The target is stage III sporulation protein AB from an uncultured Blautia species.

Target sequence: MLKVTGLVLILTAAVGTGYSISRELSLREKNLRQYLMLIISLKGEIRYGNSSLAEAFQRTVPRLQGPFRELAEKLAKELGSVEGITLEQLLCGKHSAEIKNMHVTAEEQKFICSLGSRMGYLDRETEVRQLELYEEELKRHIEEIHTTIPSKKKIYRTLGIMGGFLMVILLW

Starting minibinder: DEEIKLLIKLLKAQIAMFEKMEKKIEKEAKKGNPEEAKKAKIKLKIIKMQKKYLKKVIAELEQD

Modelled complex:
């Protein structure tokens, strides 16, 4: 009785871990697509508006969902109210843990953080051009992960299921 | 991609582990009493099903 309960718990944990990792991969792609929406919206606000950076972020908020909506709200508030704070400091420092919790890779986090170095030019046309290049890099990356994520999800689910059964057989 | 290749290697390692267990259980089934042989037969059936599924998954991934 106790042994059977323990084996069931082991199997459930292993399968659950595999599916949890698979879910995190789906969330990663979803969150990066929301970040792309943020960049597209931000570019539009800078191109056609006379908005400050804080106002531009505030105007992107209604177009976003999930964690990047919350991040955009925080950025808009902090850029508008905290003296001397830069977008780079917020993305690379203050909110870096929040970005990490969006299930992105370290390289993706560095890319998100780099937005601050792509901004701050004196003229609007240069800023828009930098955002267009940034957007294109992000789009290429998202398409690359879009093609690989189904395979990774399948592998992690299979590893969880098979690893769980392996442990059950070993201990039974 | 490097990550996918590593993950496929892990799946192949699981097959190798199942093969080792299969051989061990086959040896134990020959020595054992009727209850041990019955338990071993069930384990072997499960292992064979799992190996078949793993080989199918690996084949699909390598084809892509």
């Amino acid at each position: 009785m106790l042994k059977v309960t323990g084996l069931v718990l082991i199997l459930t944990a292993a399968v659950g871990t595999g599916y949890s990792i698979s879910r995190e991969l789906s969330l990663r792609e979803k969150n990066l697509r929301q970040y792309l929406m943020l960049i597209i919206s931000l570019k539009g606000e800078i191109r056609y508006g006379n908005s400050s950076l804080a106002e531009a972020f505030q105007r992107t908020v209604p177009r976003l969902q999930g964690p990047f909506r919350e991040l955009a709200e925080k950025l808009a508030k902090e850029l508008g109210s905290v003296e001397g704070i830069t977008l780079e400091q917020l993305l690379c420092g203050k909110h870096s843990a929040e970005i990490k919790n969006m299930h992105v890779t370290a390289e993706e986090q560095k890319f998100i953080c780099s937005l601050g170095s792509r901004m701050g030019y004196l003229d609007r046309e240069t800023e828009v051009r930098q955002l267009e290049l940034y957007e294109e890099e992000l789009k290429r990356h998202i398409e690359e992960i879009h093609t690989t994520i189904p395979s990774k999800k399948k592998i992690y689910r299979t590893l969880g299921i098979m690893g769980g059964f392996l442990m059950v057989i070993l201990l039974w | 991609d490097e990550e996918i290749k590593l993950l496929i290697k892990l799946l192949k390692a699981q097959i190798a582990m199942f093969e080792k267990m299969e051989k061990k259980i086959e040896k134990e089934a020959k020595k054992g009493n009727p209850e041990e042989a019955k338990k071993a037969k069930i384990k072997l059936k499960i292992i064979k099903m799992q190996k078949k599924y793993l080989k199918k998954v690996i084949a699909e991934l390598e084809q892509d």

All structures and binding effects described here come from computational prediction, not measurement.

The first trial makes the substitutions Q14N and K45A in the starting design, which serves as the template. Binder Q14, in helix 1, hydrogen-bonds to the backbone of target L159 and lies against M162, while K45, in helix 2, has no steady contact. In the presence of this pair, predicted binding appears diminished, and the model cannot place the binder reliably. The shorter asparagine may fail to span the gap, though K45A could also contribute.

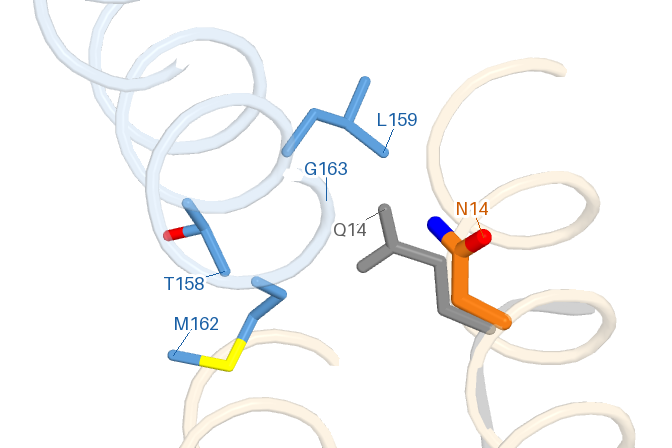
Q14N laid onto the template's pose near target L159 and M162, with the old side chain gray, the new one orange and target residues blue. Each close-up shows one of several predicted models, with close polar atoms joined by dashes; some don't hold up in repeat predictions, and the text doesn't count them.

The next trial combines E3W, F18M and Y53M. Binder E3 forms a salt bridge with target K152 and a hydrogen bond to Y156, while binder F18 and Y53 touch target L166 and M162, respectively. The combination seems to hurt modelled binding and leaves the pose uncertain. Tryptophan cannot pair with lysine's charge as glutamate does, but the loss of aromatic rings at 18 and 53 might matter as much.

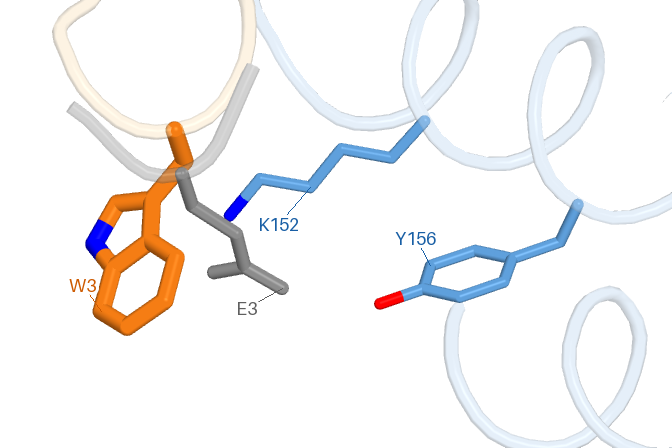
E3W laid onto the template's pose beside target K152 and Y156.

I4E and L7I alter the start of helix 1, where I4 rests on target T148 and K152, and L7 on target I155 and Y156. These changes decrease the predicted affinity, and no dependable pose emerges. Glutamate might seem a natural partner for K152, but it gives up nonpolar surface, and isoleucine branches closer to the backbone than leucine. Either could spoil the fit.

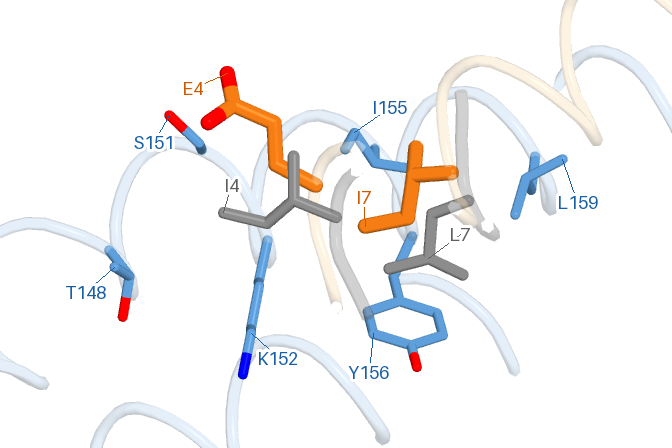
L7I and I4E laid onto the template's pose near target T148, K152, I155 and Y156.

Another trial joins E3I, M17L and I42V. Besides E3's polar links to target K152 and Y156, it affects M17's contact with target L166 and I42's with target W172. With these substitutions, computed binding appears weaker and the binder's placement is unclear. Losing the salt bridge is again a plausible cause, although shortening the other side chains may also loosen the packing.

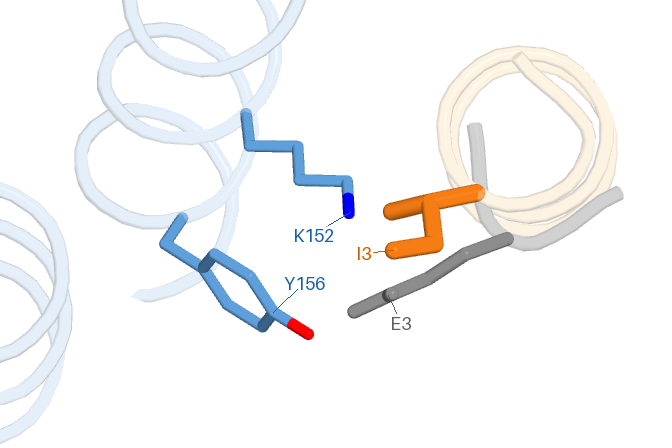
E3I laid onto the template's pose beside target K152 and Y156.

Q14L, F18M and K43N are tried together. Q14 meets target L159 and M162, F18 meets target L166, and binder K43 lies against target W172 and hydrogen-bonds to its backbone. The set is predicted to hurt binding, with no trustworthy pose. F18M has now appeared in two weaker variants, which suggests a role for the ring without isolating it. Asparagine may also be too short to replace K43.

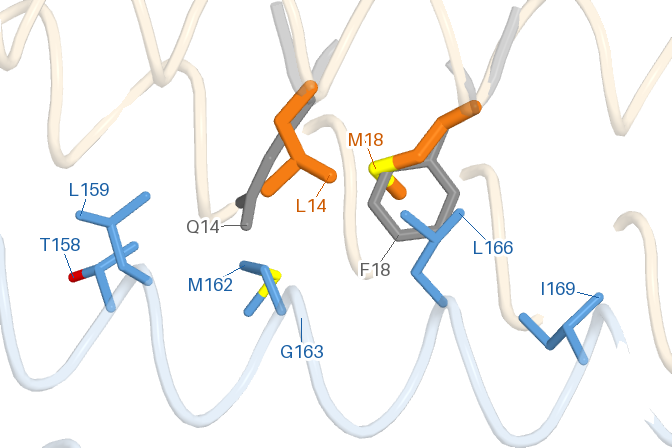
Q14L and F18M laid onto the template's pose near target L159, M162 and L166.

In helix 2, Q50A replaces a glutamine touching target M162 and F165, and E60I replaces the salt-bridge partner of target K154. The pair lowers the expected affinity, and the docking is unresolved. Alanine may leave a gap, or the missing charge pair may be responsible.

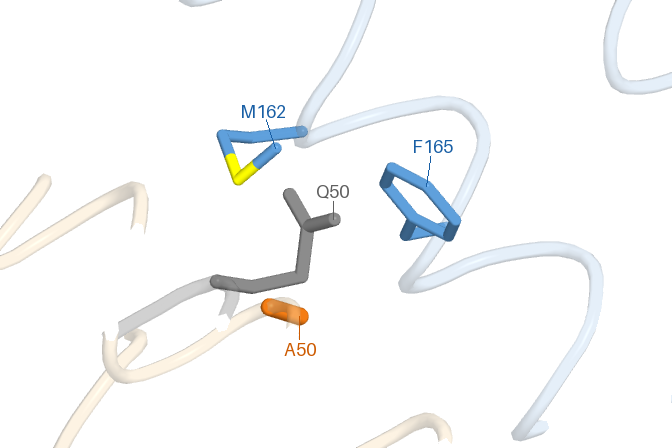
Q50A with target M162 and F165.

L11F is tested alone. Binder L11 nestles among target I155, T158 and L159. In the presence of phenylalanine, predicted binding appears reduced, and the model finds no convincing arrangement. Both residues are hydrophobic, so shape is the likely problem: a broad, rigid ring may not fit where leucine does.

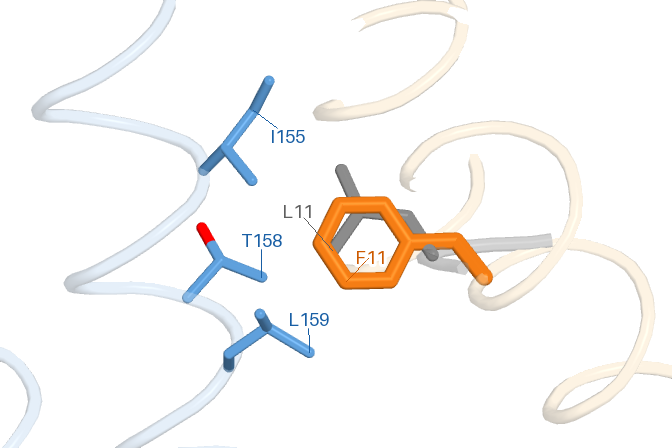
L11F with target I155, T158 and L159.

K39R, I47F and Y53W each enlarge a side chain in helix 2. K39 touches target W172 and hydrogen-bonds to its backbone, close to the like charge of target K3. I47 contacts target I169, and Y53 contacts target M162. The trio seems to hurt modelled binding and gives no reliable pose. The larger rings may crowd the interface, while arginine would not relieve any repulsion from K3.

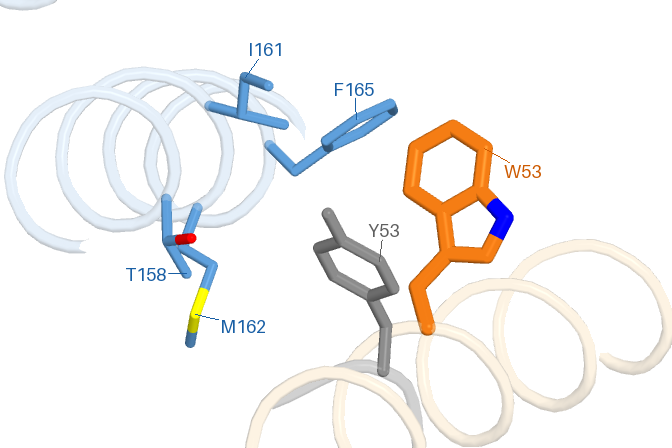
Y53W with target T158, I161, M162 and F165.

L10M and F18Y change helix 1 residues that lie against target L159 and L166, respectively. Together they increase the predicted affinity, and this variant becomes the template. M10 keeps the L159 contact, while Y18 still touches L166 and adds hydrogen bonds to the backbone of target M162 and L166. Binder K43 also reaches target I169. Adding a hydroxyl while keeping the ring probably helps, though methionine's flexibility may share the credit.

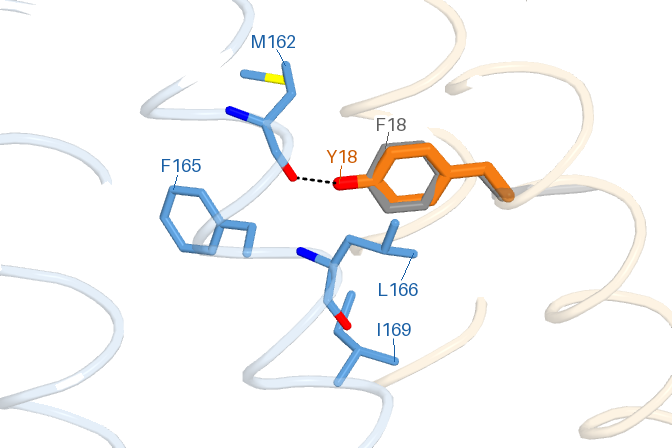
F18Y with target M162, F165, L166 and I169.

On this template, I42V, K43G and I47E alter the residues around the target's C-terminal end. I42 touches target W172, I47 touches target I169, and K43 touches both. With all three changes, computed binding appears greatly diminished and the pose becomes uncertain. Valine and glycine remove packing surface, glycine tends to destabilize helices, and glutamate puts a charge beside a hydrophobic residue. These costs may well add up.

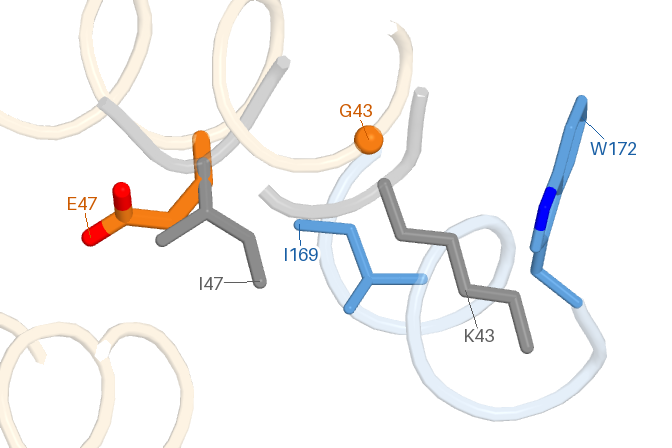
K43G and I47E with target I169 and W172.

Q50N shortens the binder glutamine that contacts target M162 and F165 by one methylene. This single substitution is predicted to help binding greatly and is carried forward. N50 keeps M162 but loses F165, binder Y18 now rests on M162, and binder Y53 gains target T158. Meanwhile, K39 loses its hydrogen bond to target W172. The smaller amide may let its neighbors settle more snugly, though the contacts do not fully explain so large a gain. Alanine may have been too small earlier, or its effect may have been masked by E60I.

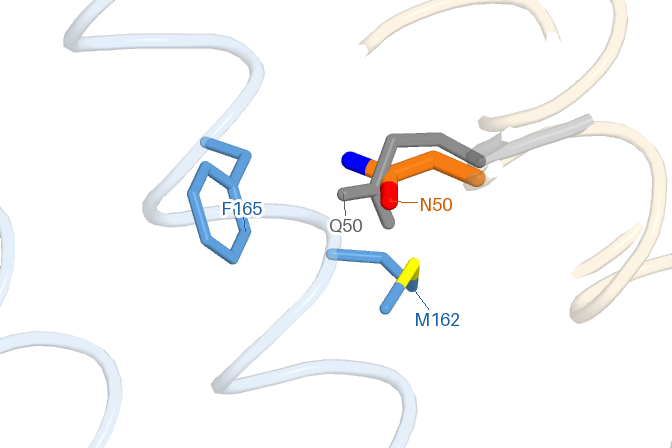
Q50N with target M162 and F165.

L7Q and M10I return to helix 1, where L7 contacts target I155 and Y156, and M10 contacts target L159. The pair sharply decreases the modelled affinity, leaving no credible pose. Glutamine brings a polar group into a largely nonpolar patch, and isoleucine may fit less easily than leucine or methionine at position 10.

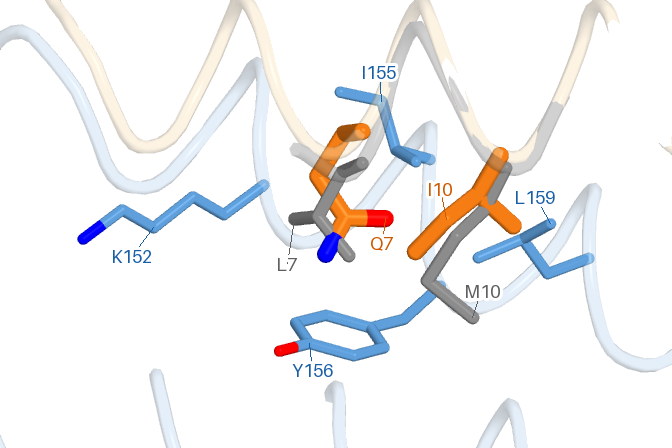
L7Q and M10I laid onto the template's pose near target I155, Y156 and L159.

The following trial combines G32A, L61Q and D64Q. Binder L61, near the end of helix 2, lies against target S151 and I155, whereas G32, between the helices, and the terminal D64 have no steady contacts. In their presence, predicted binding appears enhanced, and all three join the template. Q61 preserves leucine's contacts, and both Q61 and Q64 hydrogen-bond to S151. A32 stays clear of the target. Elsewhere, binder K39 regains its bond to target W172, and binder V57 loses touch with target K154. Glutamine probably suits this edge because its stem can pack while its amide engages the serine, although no substitution is isolated.

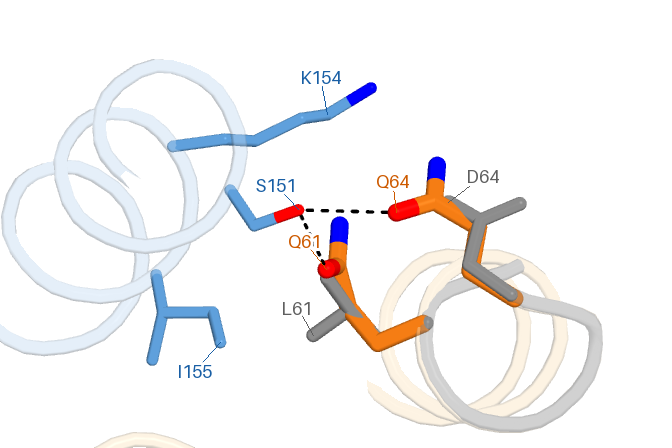
L61Q and D64Q with target S151, K154 and I155.

I46M replaces a helix 2 isoleucine that now rests on target F165 and I169. It seems about neutral for predicted binding and is not kept. Methionine holds the same partners, and contacts appear between binder Y53 and target M162 and between binder V57 and target T158. The site apparently accepts either hydrophobic shape, and extra contacts need not bring an advantage.

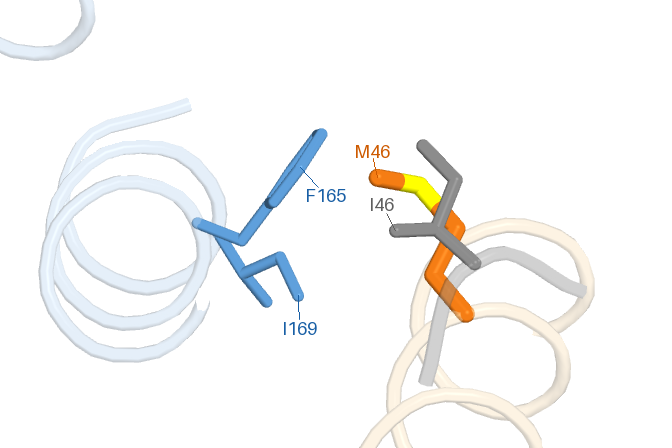
I46M with target F165 and I169.

Q14L, I46M and Q61E are then combined. Q14 hydrogen-bonds to the backbone of target L159 and touches L159 and M162, I46 meets target F165 and I169, and Q61 contacts target S151 and I155. The changes leave the computed affinity essentially unaltered, so the template stands. L14 gives up the hydrogen bond and lies against target M162 and G163, and M46 keeps its partners. E61 retains its hydrogen bond to S151 and adds a salt bridge with target K154. Gains and losses may cancel. The Q14 hydrogen bond looks dispensable in this setting, so Q14L need not have caused the earlier decline with F18M and K43N.

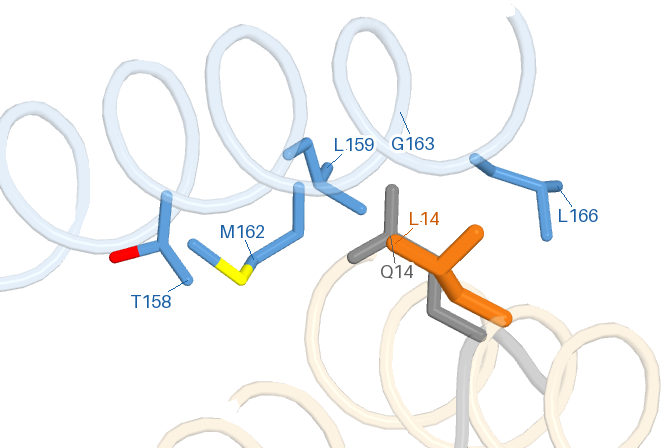
Q14L with target L159, M162 and G163.

I4F and L11F put rings into helix 1, where I4 contacts target T148 and K152, and L11 contacts target I155, T158 and L159. With this pair, predicted binding appears much weaker, and the binder cannot be placed with confidence. Crowding is the likely cause. Since L11F was unfavorable alone on the starting design, the separate effect of I4F remains unknown.

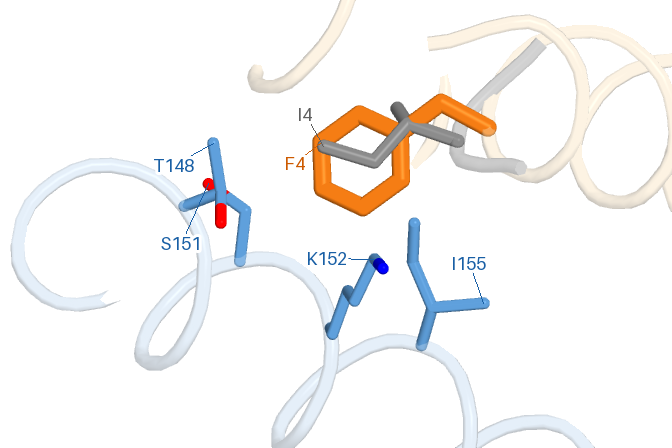
I4F with target T148, S151, K152 and I155.

The best design overall carries L10M, F18Y, G32A, Q50N, L61Q and D64Q. It is predicted to bind far better than the starting design, and its interface is modelled with confidence.

Final sequence: DEEIKLLIKMLKAQIAMYEKMEKKIEKEAKKANPEEAKKAKIKLKIIKMNKKYLKKVIAEQEQQ

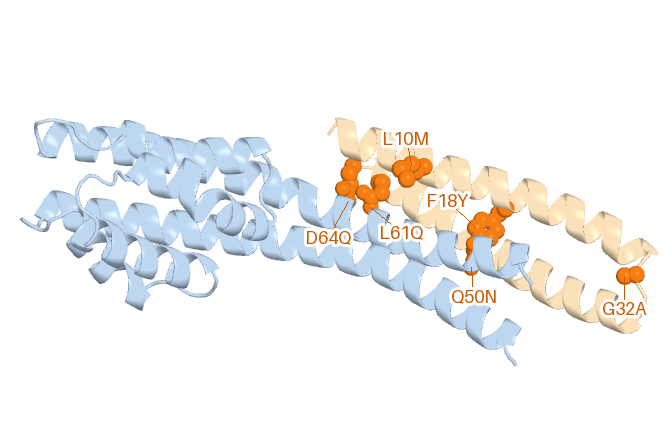
The final complex, with the target pale blue, the binder pale orange and side chains that differ from the start as orange spheres.

For this target, the predictions favor closely fitted nonpolar side chains along its C-terminal helix. Binder I4, L7, M10 and L11 cover the stretch from target T148 to L159, while binder M17, M21, I46, I47 and L54 cover the stretch from target M162 to L170. Near target M162, the favored residues are asparagine at binder position 50, the clearest single gain, and tyrosine at 18, which both packs and hydrogen-bonds. Position 46 accepts isoleucine or methionine, and position 14 can take glutamine or, in one combination, leucine.

At the edges, the predictions favor glutamates at binder positions 3 and 60 facing target K152 and K154, glutamines at 61 and 64 facing target S151, and the long side chains of binder K39, I42 and K43 against target W172. They argue most directly against phenylalanine at binder position 11. On the weaker evidence of combined substitutions, they also discourage polar residues at 4, 7 and 47, larger rings at 47 and 53, losing the ring at 18, and trimming the side chains around target W172.